Student: The target is an aminoglycoside adenylyltransferase from Actinomycetota, or possibly one domain of it: MNDLAFVRRAVVLLASKGVDTWVFGGWGEELRGLIKPREHADVDLLYPAEDWDIVDNLLLDWIEAKRFPWKRAFVLEGVTVELFLVQYDARGWYTQLERRRHNWPANVFSGTGPTPVASTAALAGYRHSYRVDAAA

The starting design is a 64-residue minibinder: MRRMSRRTLRRAIFRLMVRLAASGASSPAFQAAQEAFDTGDNDEAALEVLERLMAEEERDDDDN

Predicted starting complex, target first:
């Protein structure tokens, strides 16, 4: 069941393996109050790192069809959990998607606590960039 | 022991950058360390600055 308790367990599990994440996407938007509570199909997590080496050595139920340079996905308790790589360079925090570079705001990781959530600016900015990209 | 491969050194720097950013770090020293990390020319100096900033955060303490 993809509820808040599950999201917390997924984040804590990953943290116990050295994979520190920030919730974003639909769950992040709900938790920041940008949308009303609703059912979510998956759990989307930002993973700040230079590469996937730590993640790729984990024994998780990986979804090969969702393996990309910017994304890994696995199944946990019947729910799809997606990790999005966030790297850093001269222009700041970024994710290199297949056809475009997404730049995150400087405060992307402002959320704290055991289940941190990406900043409101990061959530809104990613949602807007997706709509612009889909329209072009 | 602080002797590290370049890969291990860069991972250590990156983790500190994330932790400091999450705590709200925005000082000129922090920004300079991020820029030094990006160029790759002076990773050991970047690590030293970030470690100092982390130690300052720990002394000024734990608001989170």
């Amino acid at each position: 069941m993809n509820d808040l308790a599950f999201v917390r367990r997924a984040v804590v599990l990953l943290a116990s393996k050295g994979v520190d994440t920030w919730v974003f996407g639909g769950w992040g938007e709900e938790l920041r109050g940008l949308i009303k509570p609703r059912e979510h199909a998956d759990v989307d997590l930002l993973y700040p790192a230079e590469d996937w080496d730590i993640v790729d050595n984990l024994l998780l139920d990986w979804i090969e069809a969702k393996r990309f340079p910017w994304k890994r996905a696995f199944v946990l308790e019947g729910v799809t959990v997606e990790l999005f790589l966030v790297q850093y360079d001269a222009r700041g925090w970024y994710t290199q998607l297949e056809r475009r570079r997404h730049n995150w705001p400087a405060n992307v990781f402002s959320g704290t606590g055991p289940t941190p959530v990406a900043s409101t600016a990061a959530l809104a900015g990613y949602r807007h960039s997706y709509r612009v990209d889909a329209a072009a | 022991m602080r002797r590290m491969s370049r890969r291990t050194l860069r991972r250590a720097i990156f983790r500190l950058m994330v932790r400091l950013a999450a705590s709200g770090a925005s000082s000129p020293a922090f920004q300079a360390a991020q820029e030094a990390f990006d160029t790759g020319d002076n990773d050991e100096a970047a690590l030293e600055v970030l470690e100092r900033l982390m130690a300052e955060e720990e002394r000024d303490d734990d608001d989170n």

Where do they meet?

Tutor: The target offers an acidic stretch, with Glu50, Asp51 and Asp53, beside a largely nonpolar patch that includes Trp22, Pro48, Tyr88 and Trp93. The binder's first helix brings arginines to the acids and hydrophobic residues to the patch, while its second reaches target Glu50, Tyr88 and Asp89. All structures and binding outcomes here are predictions, with no measurements behind them. Each candidate is compared with its parent, the best design so far.

Student: What does F14H do? Binder Phe14, on the first helix, lies against target Pro48, Ala49, Glu50, Gln87, Tyr88 and Trp93.

Tutor: It is predicted to impair binding. The candidate cannot be placed reliably, so its contacts are unknown. Histidine is smaller and more polar, and probably covers this patch less well.

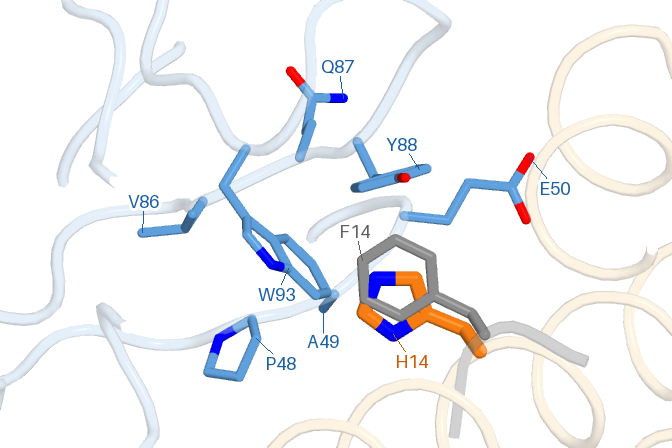
F14H, with the old side chain gray, the new one orange and target residues blue, including Pro48, Tyr88 and Trp93. These views use one predicted model apiece and draw its polar contacts as dashes; the text counts only contacts that most of the models share.

Student: And A21S? Farther along that helix, Ala21 only grazes target Trp93.

Tutor: Predicted affinity hardly moves, so the parent stays. Serine donates a hydrogen bond to the backbone of target Ala106, which may merely repay the cost of taking its hydroxyl out of water.

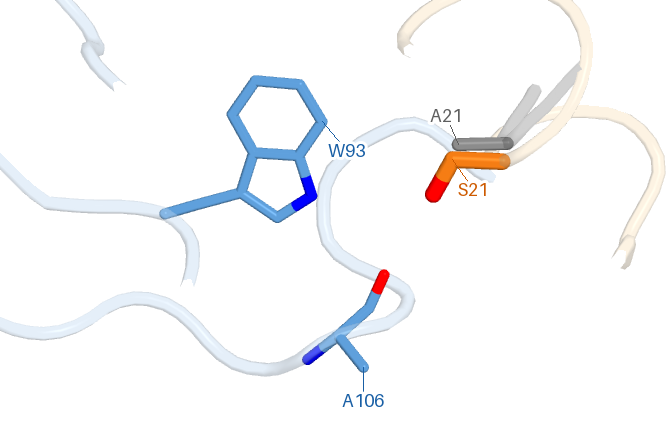
A21S beside target Trp93 and Ala106.

Student: What about F14Y, at the ring touching target Pro48, Trp93 and their neighbors?

Tutor: That is a predicted loss, with no dependable bound arrangement. Tyrosine adds only a hydroxyl, so I infer that the site lacks room or a polar partner for it.

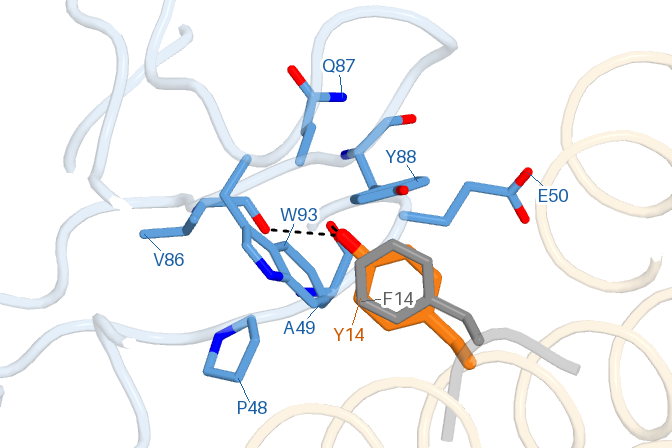
F14Y among target residues including Pro48, Val86, Gln87 and Trp93.

Student: Arg10, on the binder's first helix, forms a salt bridge with target Glu50. How does R10Y fare?

Tutor: It is inferior by the score, and its placement is uncertain. Tyrosine has no positive charge to offer the glutamate, which likely matters.

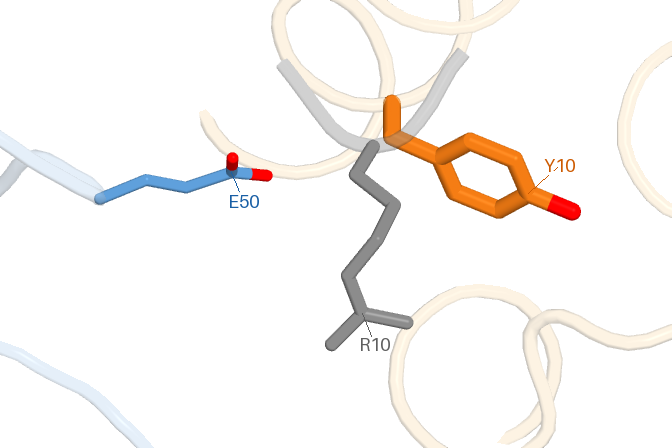
R10Y next to target Glu50.

Student: A turn earlier, binder Arg7 pairs with target Asp53. What happens with R7P?

Tutor: The prediction is about level, and the swap is not kept. No trustworthy pose emerges, so contacts cannot explain why losing the charge and introducing a proline costs so little.

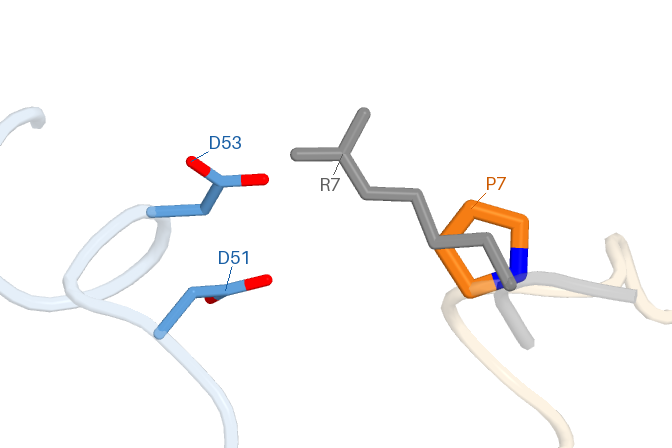
R7P near target Asp51 and Asp53.

Student: On the binder's second helix, Phe37 rests against target Glu50. What of F37Y?

Tutor: Predicted affinity increases greatly, and this becomes the parent. Tyr37 still rests against Glu50, now hydrogen-bonds to it, and also touches target Tyr88. Elsewhere, binder Arg7 gains a salt bridge to target Asp51, and binder Met17 reaches target Trp93. The hydroxyl probably supplies a polar anchor without sacrificing the ring's packing.

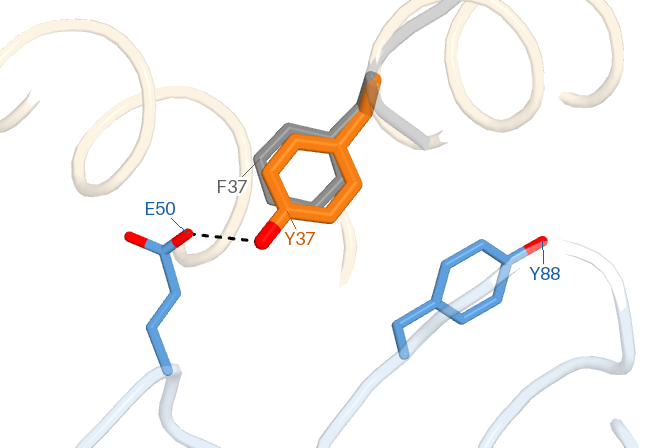
F37Y with target Glu50 and Tyr88.

Student: Its neighbor Asp38 now touches target Asp89 and Ala90 and hydrogen-bonds to the Ala90 backbone. What does D38Q do?

Tutor: Expected binding is essentially unchanged, so Asp38 stays. Glutamine touches both residues but lacks the hydrogen bond, and binder Met17 loses target Trp93. Those losses may offset any relief from removing a negative charge near Asp89.

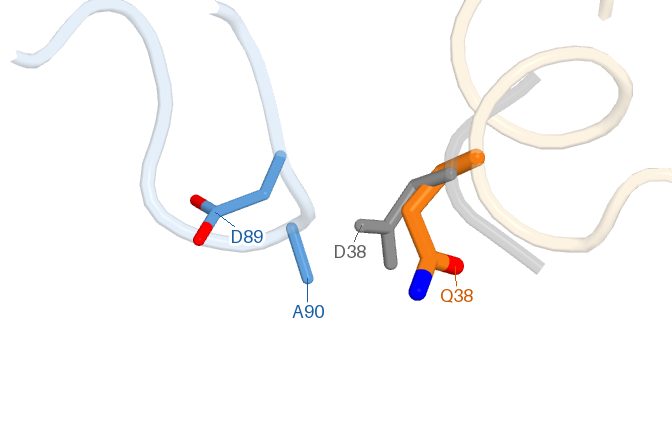
D38Q beside target Asp89 and Ala90.

Student: Suppose R11Q and F14S come together. On the first helix, Arg11 pairs with target Asp51, while Phe14 covers the target patch around Pro48 and Trp93.

Tutor: The pair is expected to hurt badly, and no reliable complex is modelled. A charge and a large nonpolar surface vanish together, so this candidate cannot apportion the blame.

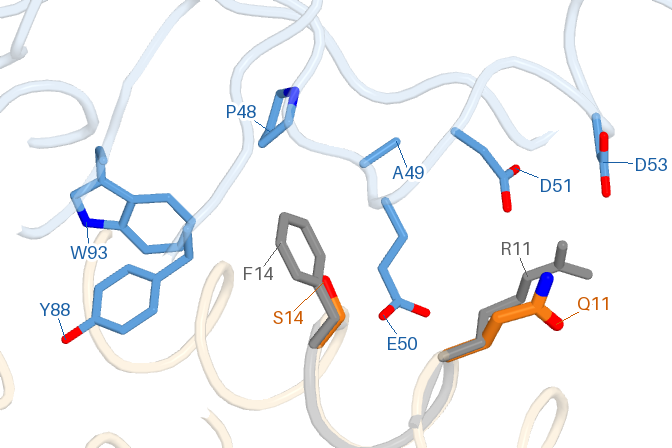
R11Q and F14S laid onto the parent's pose, near target Pro48, Asp51, Asp53 and Trp93.

Student: What about D43L with D60K? Both sit on the binder's third helix, without lasting target contact.

Tutor: Together they are predicted to improve binding, and both are carried forward. Neither new residue holds a target contact, and binder Arg7 loses its bridge to target Asp51, so the contacts do not explain it. A more positive binder might suit this acidic site, but neither swap is isolated.

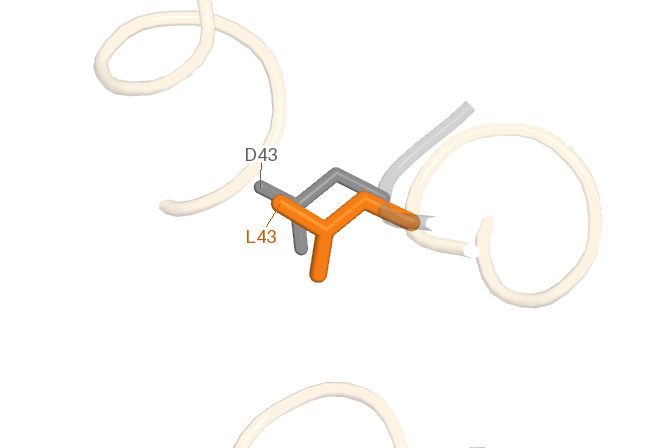
D43L, with no target residue near enough to be drawn.

Student: How does F14L compare? In this parent, Phe14 touches target Pro48, Ala49, Glu50, Gln87 and Trp93.

Tutor: Predicted affinity decreases. Leucine retains only Ala49 and Trp93. Binder Ala22 and Tyr37 lose packing against target Phe109 and Glu50, respectively, while binder Arg10 and Val18 gain it against target Glu50 and Phe109. Binder Arg15 also pairs with target Asp20. Apparently these adjustments cannot replace a broad, flat ring.

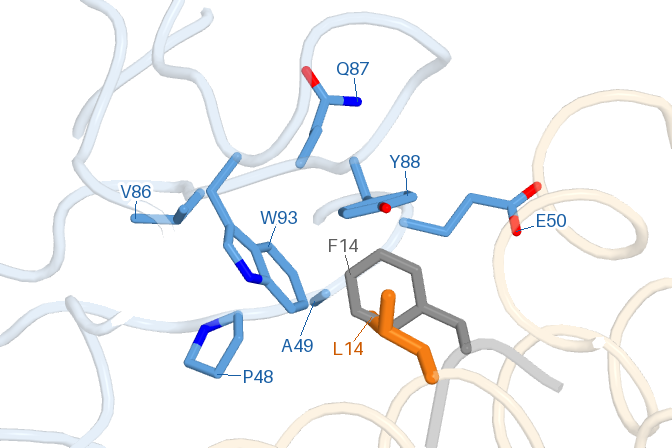
F14L among target residues including Pro48, Ala49, Gln87 and Trp93.

Student: And A21F, where the binder's alanine lightly brushes target Trp93 and Phe109?

Tutor: That brings a large predicted loss, with no settled pose. Since serine is tolerated here, the likely trouble is too much bulk for the space.

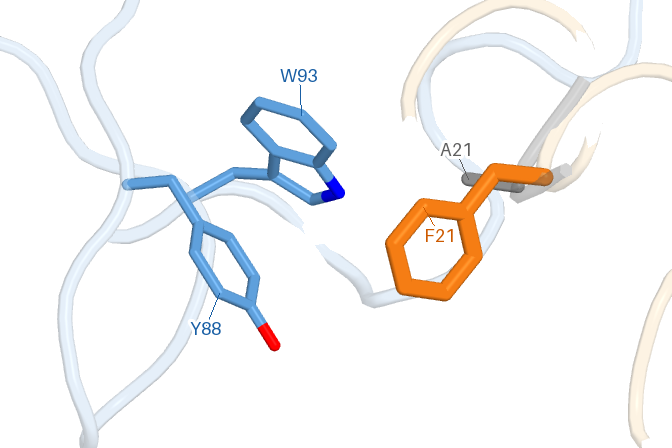
A21F near target Tyr88 and Trp93.

Student: What does R11Q do alone? Binder Arg11 has a salt bridge to target Asp51 and a backbone hydrogen bond to target Glu50.

Tutor: It roughly ties with the parent by the score and is not adopted. Glutamine keeps the backbone bond and loses the bridge, which therefore seems dispensable. That points to F14S as the main problem in the earlier pair.

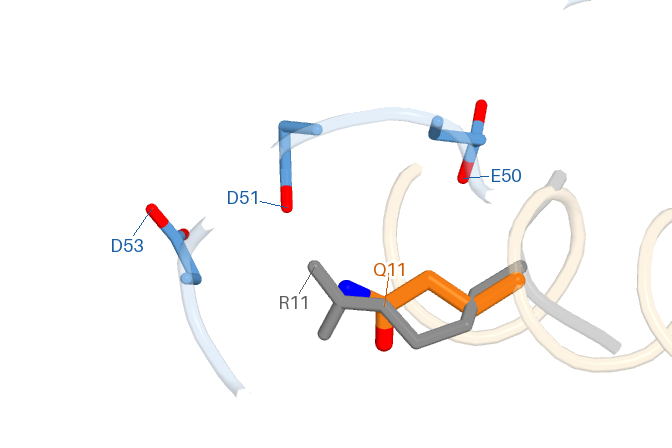
R11Q with target Glu50, Asp51 and Asp53.

Student: Consider M17L with Y37F. Met17, on the first helix, contacts target Tyr88 and Trp93; binder Tyr37 touches target Tyr88 and Glu50, hydrogen-bonding to the latter.

Tutor: This candidate is far inferior by the score. Phe37 keeps the packing without the hydrogen bond, and Leu17 only skims Trp93. Binder Phe14 loses target Gln87, though binder Arg10 and Val18 gain packing with target Glu50 and Phe109. Undoing the favorable F37Y probably contributes, but the share due to M17L is unknown.

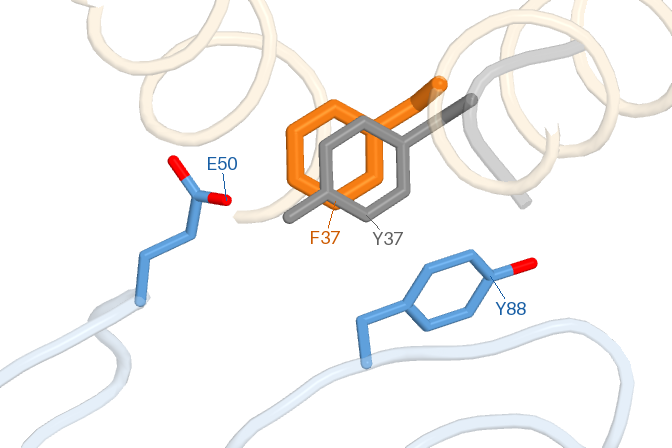
Y37F beside target Glu50 and Tyr88.

Student: What if R10E replaces the binder arginine paired with target Glu50?

Tutor: It is expected to hurt. Glu10 puts a negative charge close to Glu50, presumably turning attraction into repulsion. Together with R10Y, this argues for a positive side chain here.

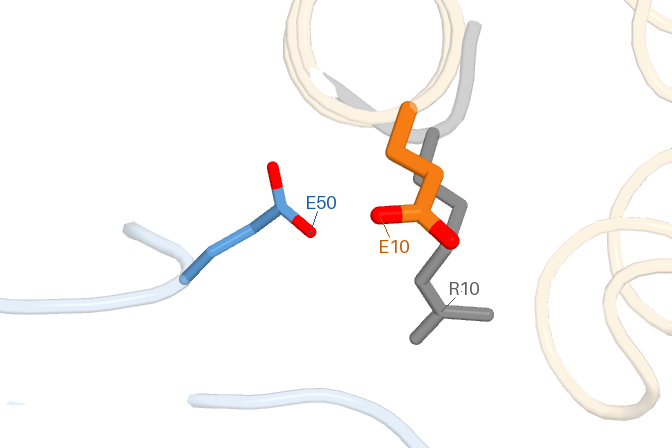
R10E next to target Glu50.

Student: And R11A, given that arginine's bridge to target Asp51 and backbone bond to target Glu50?

Tutor: No real change is predicted, and the parent stands. Alanine gives up the bridge but preserves the backbone bond, just as glutamine does, suggesting that this side chain adds little.

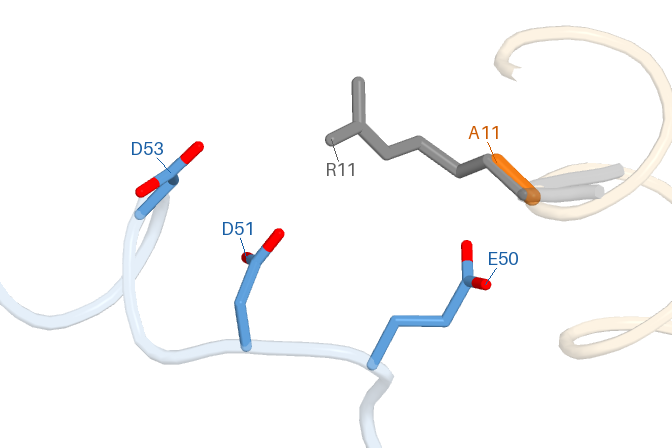
R11A near target Glu50, Asp51 and Asp53.

Student: How about F14S with A22P? Both are on the first helix, where Phe14 covers the patch around target Trp93 and Ala22 meets target Phe109.

Tutor: Predicted affinity decreases sharply, and the binder's position is unresolved. Serine removes the ring and proline may distort the helix, but their effects cannot be separated.

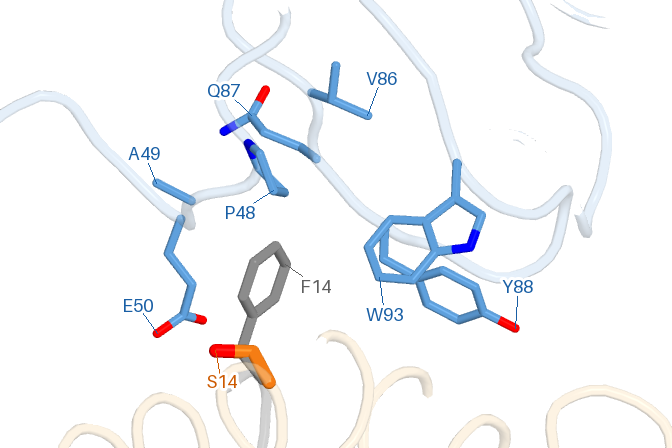
F14S laid onto the parent's pose, with target residues including Pro48, Tyr88 and Trp93.

Student: What does D38A give? Binder Asp38 still touches target Asp89 and Ala90, with its hydrogen bond to the Ala90 backbone.

Tutor: A predicted gain, making this the parent. Alanine touches both residues without the hydrogen bond. Removing a negative charge beside Asp89 may help, but glutamine does that too with no benefit, so alanine's small size or helix preference probably counts as well.

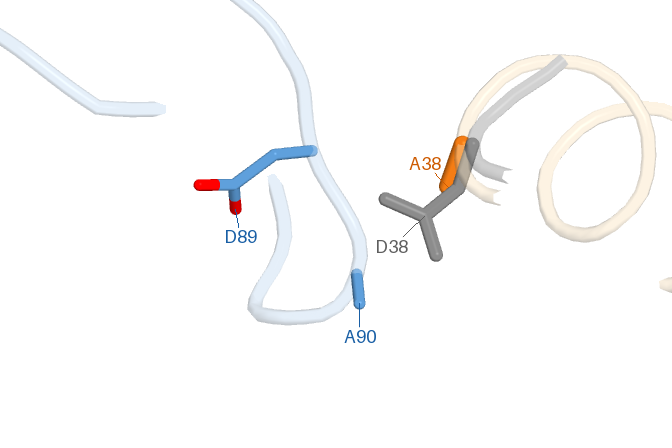
D38A beside target Asp89 and Ala90.

Student: And R11Y with A22L? Binder Arg11 now bridges to target Asp51 and Asp53 and keeps its backbone bond to target Glu50, while binder Ala22 sits against target Phe109.

Tutor: They are predicted to impair binding severely. Tyr11 makes only glancing contact with target Glu50 and Ile54, and Leu22 meets target Trp22 and Pro116 instead of Phe109. Added bulk may shift the helix, though either swap could be responsible.

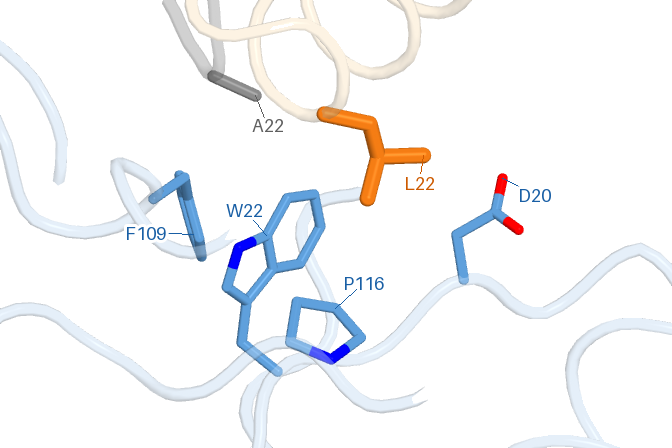
A22L among target Asp20, Trp22, Phe109 and Pro116.

Student: Which design comes out best overall?

Tutor: The one carrying F37Y, D38A, D43L and D60K, which has a confidently modelled interface and is far superior to the start by the score: MRRMSRRTLRRAIFRLMVRLAASGASSPAFQAAQEAYATGDNLEAALEVLERLMAEEERKDDDN

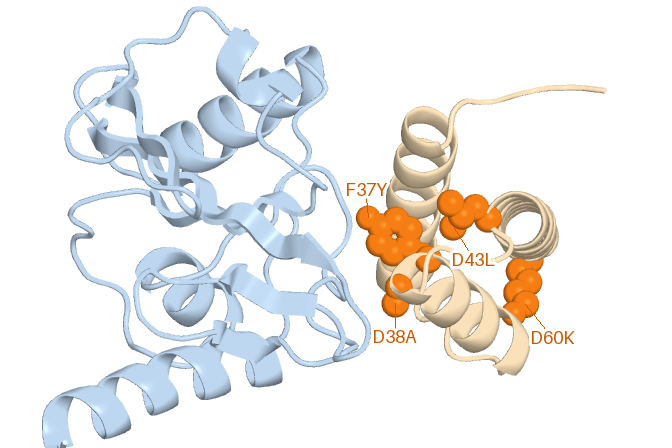
The whole final complex, with the target pale blue, the binder pale orange and side chains that differ from the start as orange spheres.

Student: So what does this target want from a binder?

Tutor: The predictions favor phenylalanine at binder position 14, spread across the target's Pro48 and Trp93 patch; histidine, tyrosine and leucine all fall short. Binder Met17 and Val18 extend that nonpolar contact, though neither is tested alone. Target Glu50 is best served by two binder partners, a positive Arg10 and a hydrogen-bonding Tyr37.

They also favor small residues at binder positions 21 and 38, with alanine preferred beside target Asp89, and possibly fewer acids on the third helix. The salt bridges from binder Arg7 and Arg11 appear individually dispensable. Avoid a negative charge facing target Glu50 and bulk at binder position 21, and be wary of leucine or proline at binder position 22, although those predicted losses come only from paired swaps.